# Designing an antibody Fv against a Campylobacter avium NifU domain protein

The target was a NifU domain protein, a possible thioredoxin, from Campylobacter avium.

Target sequence: MIPFSDEELVEPVKNTLAKQLHILERDGGGLEFLGVKQGVVYVRLTGACKSCVASETTLKHSLQRQLRIDIHPDLSIVNLSGGKDEFERL

Starting Fv, with heavy (HC) and light (LC) chains each numbered sequentially: VH: QVQLVQSGAEVRKPGASTKVSCKASGYTFTDYYMHWVRQAPGQGLEWMGIINPKDGRTTYAQKLQGRVTMTRDTSTSTVYMELSSLRSEDTAVYYCARLIDTPRGSTWVFAYWGQGTLVTVSS VL: QSVLTQPSSVSGTPGQRVTISCSGSSSNIGNSYVNWYQQLPGTAPKLLIYGNNKRPSGVPDRFSGSKSGTSASLAISGLQSEDEADYYCAAIDFSQSSLVFGGGTKLTVL

Here is the predicted structure of the unmutated complex.
């Protein structure tokens, strides 16, 4: 059970992702935070890593691990290549 | 009006269990999480855990994990907190608390409190 | 020991402004909203401030809250004798998946 609402999760998620962004940027990658819905963190991965499937999978799992360490073990992360428009349709 | 009415004071011996009830009225019982908070005599507030009355799922404070069980009965709009293997340091007033009415989904803001239940653990 | 640090007591005279501090960390106040509870002797706590600085209905506007970084403050202006109570700050601590309280501050009105 995640005992936090989506609204309560926004700030801690943004802070954890911001810490990881420095690492992504050194490797030519980028990240756009889209939102949180029902305990799932939605992002759009951008930059050099978006066309590299193995690298994208590794980065997604690393972000998810850090979210689970910092905030809650039941959090998950999803990359939405369609970005904000795709997130709003969820 | 939202009301939370708790069961009466209890005296227990070390090693026993206690089960405190909190009957809710004045709102849709399953729409709001319920929390339990305790306060030892002359001490501050300590959060114990949260229950979702819709499905019965819980999260407990780490220091109480394994000794606390929270349940609910939707037919009577009542939540229960049971604490086992009681010690003298468990002597406290136990409160149930319901979150604030808000479209913002604040699940950790306690706007409504029960009257409190004193549980005394002594030999 | 409480996770959030408050002074154990503060005092003031009627009409004065007093403040109560609350110090936490990046895992709690730095990542979440701060709430304040008032507890009159022999009673259950009462929500005084939520969302750092918002007052629920029925709480006078002489009570105000603020937050900066990992610290929060409750201010009481126009101090009155009925303000004599214990005051607790609270915030979500994500590292513990819990709510944490300050140790409480006893306000004495002289």
């Amino acid at each position: 059970m995640i005992p936090f609402s989506d609204e309560e999760l926004v700030e801690p998620v943004k802070n954890t992702l911001a810490k990881q962004l420095h690492i992504l940027e050194r490797d030519g990658g980028g990240l756009e935070f889209l939102g949180v819905k029902q305990g799932v963190v939605y992002v759009r991965l951008t930059g050099a890593c978006k066309s590299c499937v193995a690298s994208e999978t590794t980065l997604k799992h690393s972000l998810q691990r850090q979210l689970r360490i910092d905030i809650h073990p039941d959090l998950s992360i999803v990359n939405l290549s369609g970005g904000k428009d795709e997130f709003e349709r969820l | 009006q939202v009301q939370l009415v708790q069961s009466g004071a209890e005296v227990r011996k070390p090693g026993a269990s206690t089960k405190v009830s909190c009957k809710a009225s004045g709102y849709t019982f399953t729409d709001y999480y319920m929390h339990w908070v305790r306060q030892a005599p002359g001490q501050g507030l300590e959060w114990m855990g949260i229950i979702n009355p819709k499905d019965g799922r819980t999260t407990y404070a780490q220091k109480l994990q394994g000794r606390v069980t929270m349940t609910r009965d939707t037919s009577t709009s009542t939540v229960y907190m049971e604490l086992s293997s009681l010690r003298s340091e468990d002597t406290a007033v136990y409160y149930c608390a319901r979150l604030i009415d808000t479209p913002r989904g604040s699940t950790w803001v306690f706007a409504y409190w029960g009257q409190g239940t004193l549980v005394t653990v002594s030999s | 020991q409480s996770v959030l640090t408050q002074p154990s007591s503060v005092s003031g005279t009627p009409g004065q402004r007093v403040t109560i501090s609350c110090s936490g960390s990046s895992s709690n106040i730095g990542n979440s909203y701060v709430n304040w509870y008032q507890q009159l002797p022999g009673t259950a706590p009462k929500l005084l401030i939520y969302g750092n600085n918002k007052r629920p209905s029925g709480v006078p506007d002489r009570f105000s809250g603020s937050k900066s970084g990992t610290s929060a403050s409750l201010a009481i202006s126009g101090l009155q004798s009925e303000d004599e109570a214990d005051y607790y700050c609270a915030a979500i601590d994500f590292s513990q998946s819990s709510l944490v309280f300050g140790g409480g501050t006893k306000l004495t009105v002289l």

All structures and binding changes described here were predicted by computer, with none measured at the bench.

## The target's P12 helix and N-terminus

Round 1 introduced LC N31L, which was predicted to boost binding. In CDR-L1, the asparagine had rested on target P12 and hydrogen-bonded to target N15. Leucine gave up that bond and packed against both, while LC F94 lost contact with target I71. Nonpolar cover probably suited this helical surface better, and the mutant became the baseline.

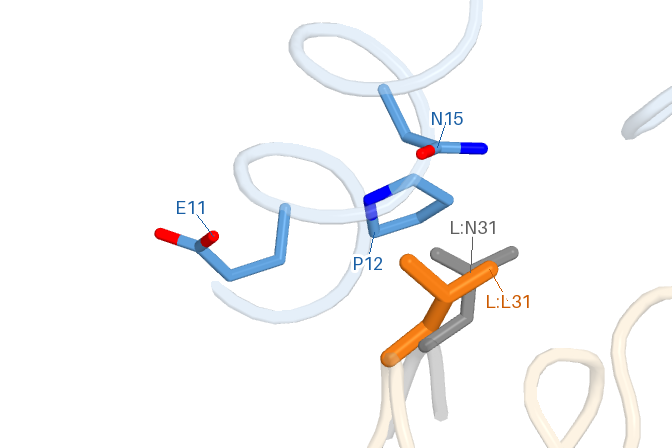
LC N31L beside target E11, P12 and N15, with the old side chain gray, the new one orange and the target blue. Here and below, any dashes link polar atoms that lie close in one sampled model; a bond that most other predictions lack is treated as absent in the text.

In round 2, HC D101G was predicted to diminish binding sharply. This CDR-H3 aspartate had no steady target contact, yet without it no reliable pose emerged. It may have supported the loop's shape, which a flexible glycine would loosen. The baseline stood.

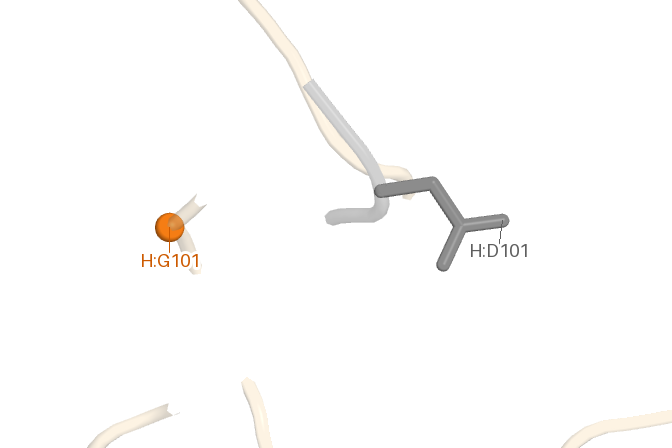
HC D101G laid onto the earlier pose, with no target residue close enough to draw.

LC L31V, in round 3, left predicted binding essentially unchanged. Valine covered target P12 and N15 and also touched E11, and LC F94 regained target I71. Either aliphatic side chain seemed adequate, and leucine stayed.

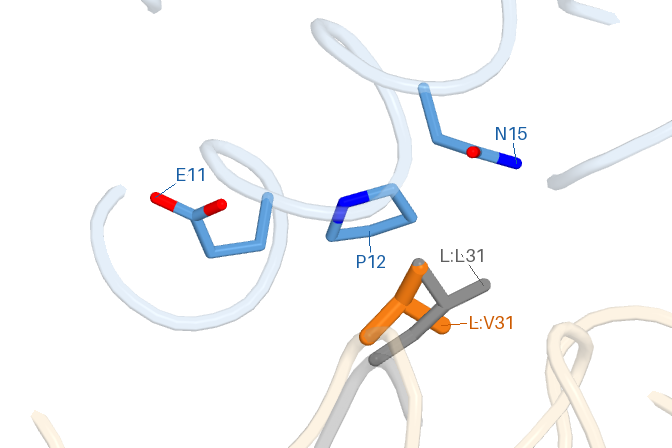
LC L31V with target E11, P12 and N15.

Round 4 combined HC Y33D/LC Y33Q, with a strongly negative predicted effect. The HC tyrosine had packed on target M1 and the LC tyrosine on target E7; the mutant could not be placed with confidence. Losing broad aromatic surfaces was a plausible cause, though neither mutation was tested alone. Both tyrosines were retained.

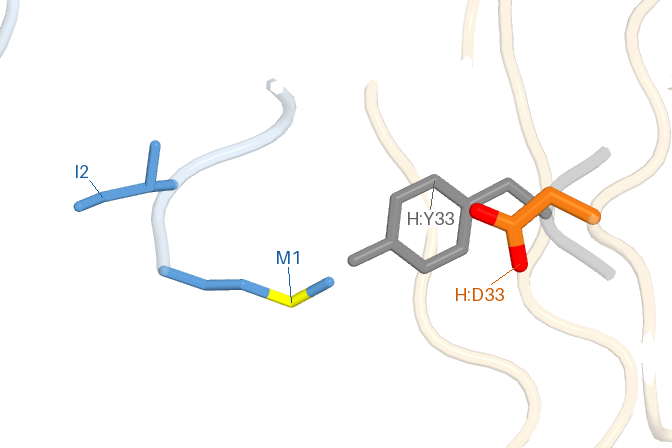
HC Y33D near target M1 and I2.

For HC N52D in round 5, the predicted effect was positive. Asparagine and aspartate alike only grazed target M1 from CDR-H2, so the contacts did not explain the gain. HC D52 joined the baseline.

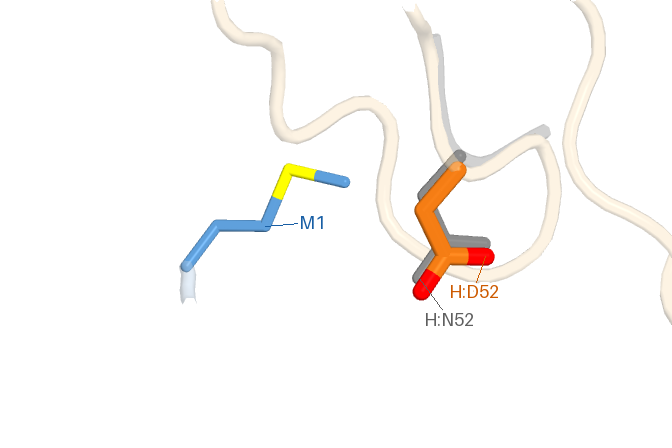
HC N52D beside target M1.

## Around target P3, F4 and S5

Round 6 paired HC W108N/LC L99F and was predicted to boost binding. The CDR-H3 tryptophan had packed on target P3 and F4 and hydrogen-bonded to the P3 backbone; asparagine kept only the position's backbone bond to target E8. In CDR-L3, where leucine had made no steady contact, phenylalanine took over the packing on P3 and F4.

HC T107 also gained a bond to the target P3 backbone and contact with S5, and HC D52 settled against target M1. The aromatic cover had in effect changed chains, perhaps letting CDR-H3 sit better. Both mutations were carried forward, with the credit shared.

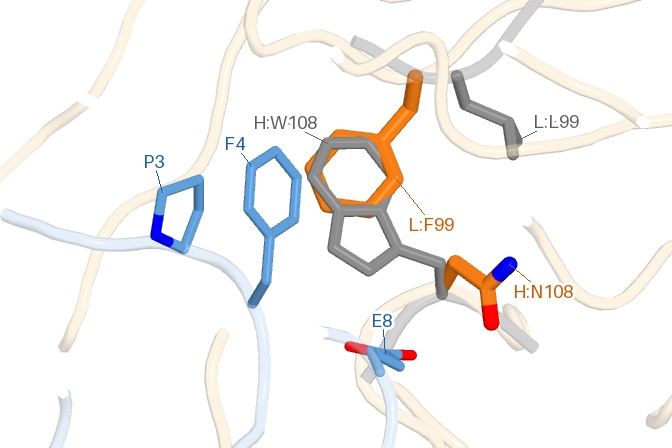
HC W108N/LC L99F around target P3, F4 and E8.

HC G105P/LC F99L followed in round 7 and was predicted to diminish binding greatly. Proline made a backbone hydrogen bond to target S5, which glycine had only brushed, but HC T107 lost its packing there. The restored leucine made no steady contact, leaving target P3 and F4 without the aromatic ring. That loss, a stiffened CDR-H3, or both could have been responsible. The pair was dropped.

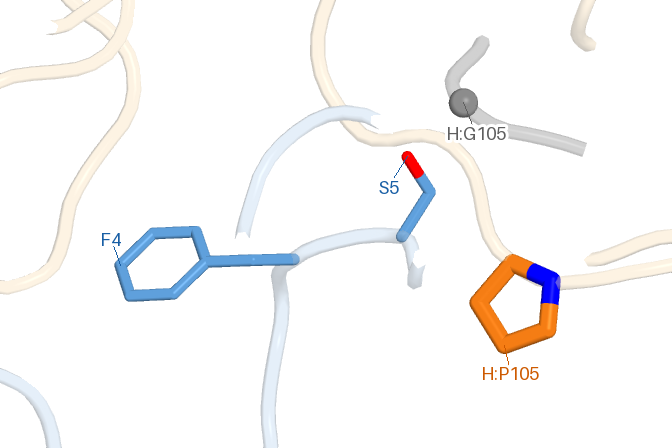
HC G105P near target F4 and S5, with the old binder laid onto the new pose.

## The helix face and the CDR-H3 loop

The predicted effect of LC L31S in round 8 was negative. Serine touched target P12 and hydrogen-bonded to N15, much as the original asparagine had. Again a polar bond appeared to be worth less than leucine's packing, so leucine remained.

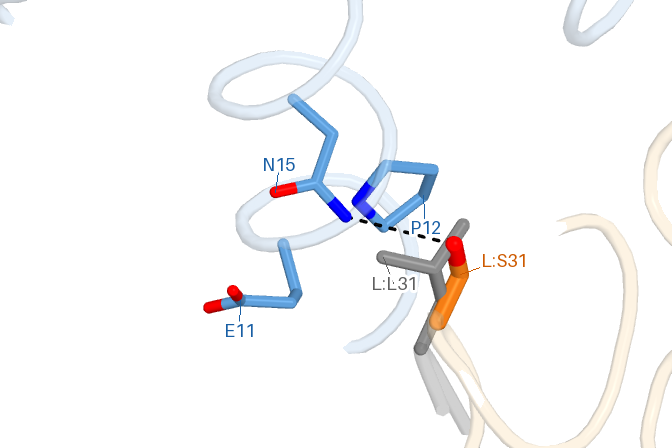
LC L31S with target E11, P12 and N15.

Round 9 brought HC L99Q/T102S, which was predicted to boost binding. Neither CDR-H3 position held a steady target contact before or after, and HC T107 lost its packing on target S5. The contacts left the gain unexplained, although an effect on loop shape was possible. Both mutations entered the baseline.

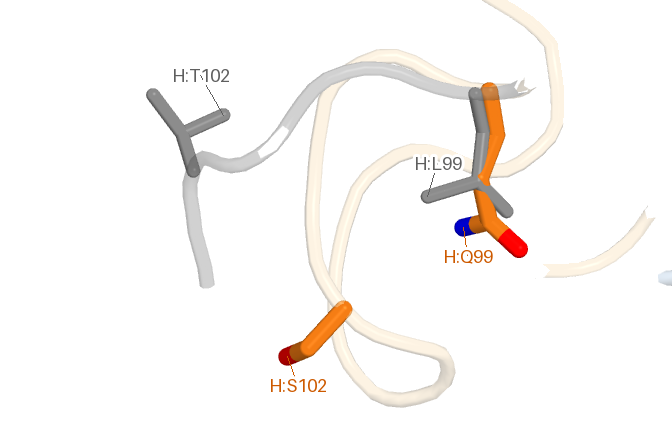
HC L99Q/T102S, with no target residue close enough to draw.

With HC G105P/N108W in round 10, the predicted effect was strongly negative. Tryptophan again bonded to the target P3 backbone and packed on P3, F4 and E8, and HC S106 gained a bond to E8. However, proline lost the backbone bond to target S5 that glycine made in this baseline. HC T59 let go of target M1 and P3, and HC T107 lost its bond to P3.

Tryptophan may have crowded a site already served by LC F99, or proline may have distorted the loop. Neither was kept.

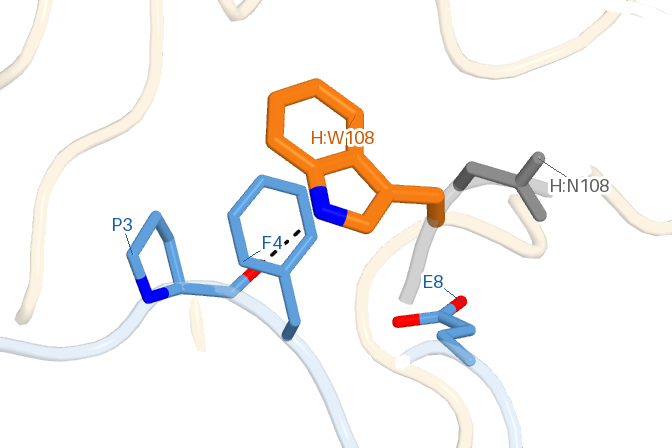
HC N108W against target P3, F4 and E8.

## CDR-L3, between target F4 and I71

LC S95K, in round 11, made no appreciable difference to predicted binding. Like serine, lysine only skimmed target D70, and the opposite charges formed no salt bridge. Serine stayed.

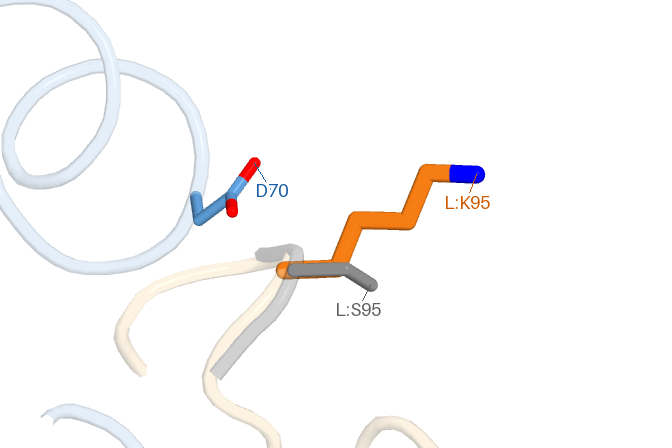
LC S95K near target D70.

Round 12 tested LC F94N, which was predicted to diminish binding severely. Phenylalanine had packed on target F4 and P12, and with asparagine there was no dependable pose. A small polar amide presumably could not replace a ring spanning these nonpolar residues, so the baseline held.

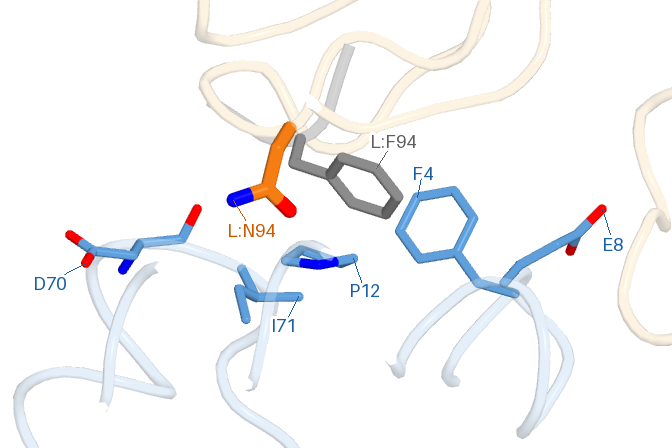
LC F94N laid onto the earlier pose, with target F4, E8, P12, D70 and I71.

In round 13, HC N108L/LC I92F had a large negative predicted effect. Leucine packed on target F4 but lost the backbone bond to E8, while phenylalanine traded isoleucine's contacts with target F4 and E8 for I2 and F4. HC Y33 gained target P3 and LC Y33 gained E8, but HC I50, T59 and G105 lost contacts with M1, P3 and S5, respectively. The added nonpolar bulk seemed to disturb the fit, and the pair was discarded.

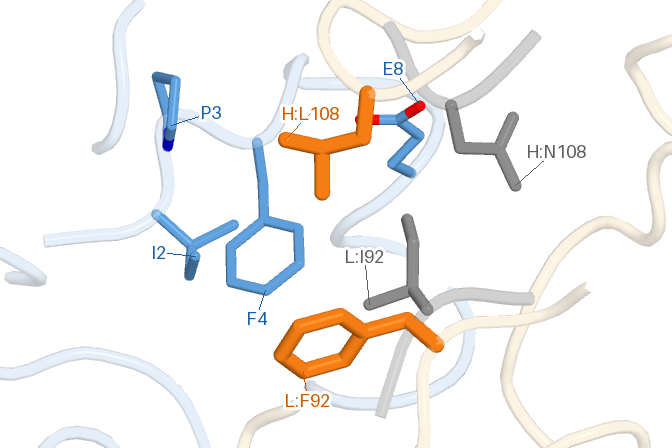
HC N108L/LC I92F with target I2, P3, F4 and E8.

LC I92F alone, in round 14, was also predicted to diminish binding greatly. The ring kept target F4 but lost E8, and the pose shifted. HC I50 left target M1, and HC T59 left M1 and P3. New contacts, including a salt bridge from HC R57 to target D74, did not compensate. Phenylalanine was probably too bulky here and could by itself have accounted for the previous round's loss. Isoleucine was retained.

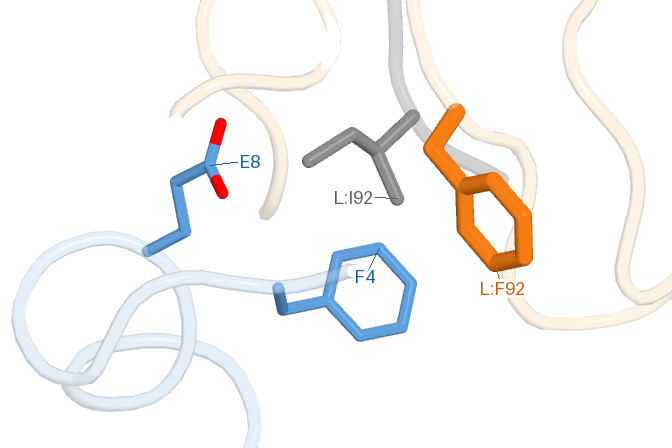
LC I92F beside target F4 and E8.

For LC S97D in round 15, the predicted effect was strongly negative. Serine had hydrogen-bonded to the target I71 backbone, whereas aspartate only brushed F4, I71, H72 and P73; HC N108 gained packing on target E8. Serine's hydroxyl can donate a bond to a backbone carbonyl and a carboxylate cannot, which may explain the loss. The baseline kept serine.

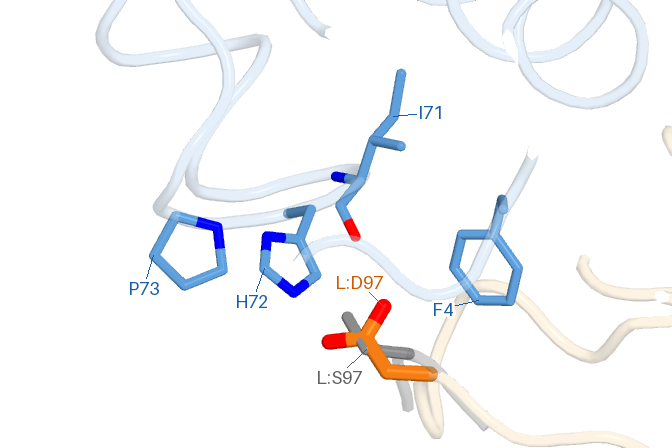
LC S97D among target F4, I71, H72 and P73.

## Target M1, P12 and E8

Round 16 made HC D52Y, and the predicted effect was neutral. Tyrosine only grazed target M1, where aspartate had packed. HC I50 also lost M1, while LC F94 gained target I71. A negative charge therefore did not seem essential here, though aspartate stayed.

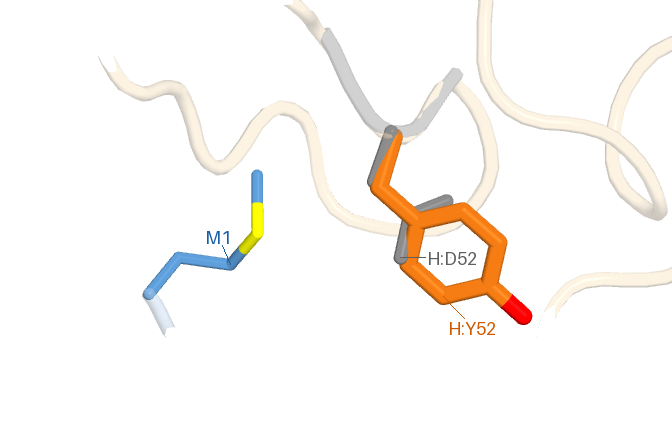
HC D52Y beside target M1.

LC L31F, in round 17, was predicted to diminish binding. Phenylalanine added target E11 to leucine's P12 and N15 contacts. Valine had touched the same residues without penalty, so the ring's size or shape was the likelier problem. Leucine remained.

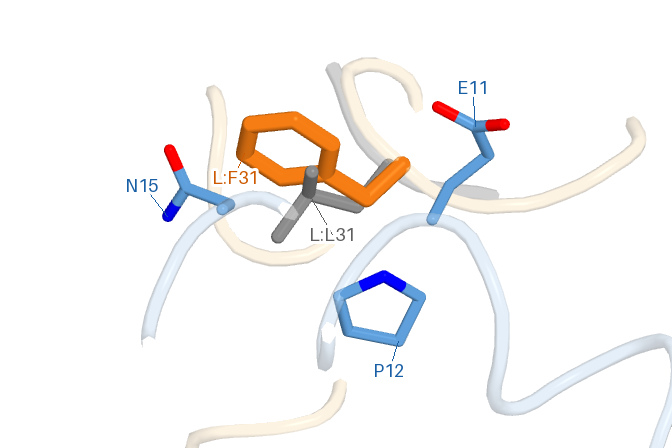
LC L31F with target E11, P12 and N15.

In round 18, HC R57T/LC I92G was predicted to diminish binding markedly. Threonine packed on target M1 as arginine had, but glycine lost target E8 and scarcely reached F4. The contacts pointed to a gap left by the isoleucine, although the mutations were not separated. Neither was adopted.

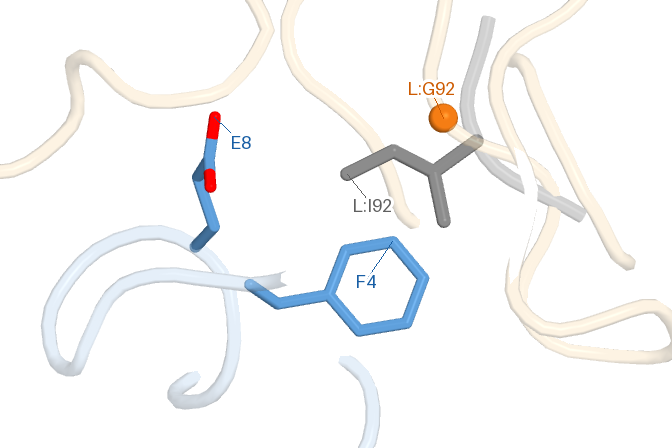
LC I92G near target F4 and E8.

## The resulting complex

The best design was the baseline set in round 9, carrying HC N52D/L99Q/T102S/W108N and LC N31L/L99F. It had a confidently modelled interface and was predicted to bind far better than the starting Fv.

Final sequence: VH: QVQLVQSGAEVRKPGASTKVSCKASGYTFTDYYMHWVRQAPGQGLEWMGIIDPKDGRTTYAQKLQGRVTMTRDTSTSTVYMELSSLRSEDTAVYYCARQIDSPRGSTNVFAYWGQGTLVTVSS VL: QSVLTQPSSVSGTPGQRVTISCSGSSSNIGLSYVNWYQQLPGTAPKLLIYGNNKRPSGVPDRFSGSKSGTSASLAISGLQSEDEADYYCAAIDFSQSSFVFGGGTKLTVL

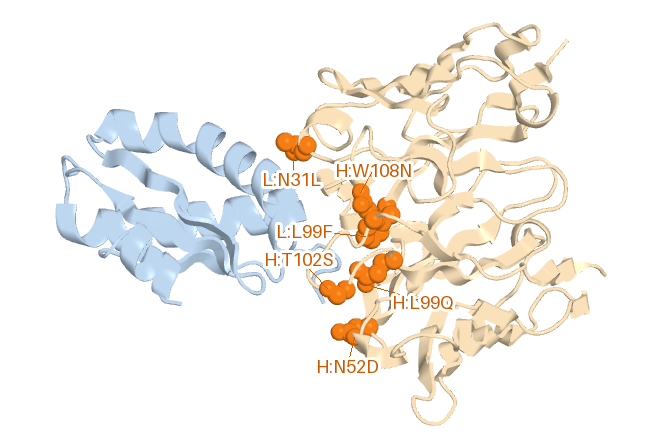
The whole final complex, with the target pale blue, the binder pale orange and the side chains that differ from the start as orange spheres.

## What the target wants from a binder

The predictions favored nonpolar cover of the right size over target P3, F4 and P12. That meant aromatic rings at LC 94 and, paired with HC N108, at LC 99. It also meant isoleucine at LC 92 against target F4 and E8, and leucine or valine at LC 31 against the helix.

Around this core, the preferred design held target M1 with HC Y33, I50, D52 and R57. Small polar residues bonded to the target backbone: HC T59 to M1, HC T107 to P3 and LC S97 to I71. The backbone of HC G105 bonded to target S5, while HC T107 and N108 engaged E8. HC D101 appeared to matter without steady contact, whereas HC 52 and LC 95 tolerated the swaps to tyrosine and lysine, respectively.

The predictions argued against phenylalanine at LC 31 or 92, small polar residues at LC 31 or 94, aspartate at LC 97 and glycine at HC 101. Proline at HC 105, glycine at LC 92 and replacement of the Y33 tyrosines were also suspect, though seen only in paired mutations. Overall, a snug fit that preserved the hold on the target's N-terminus was favored over added bulk.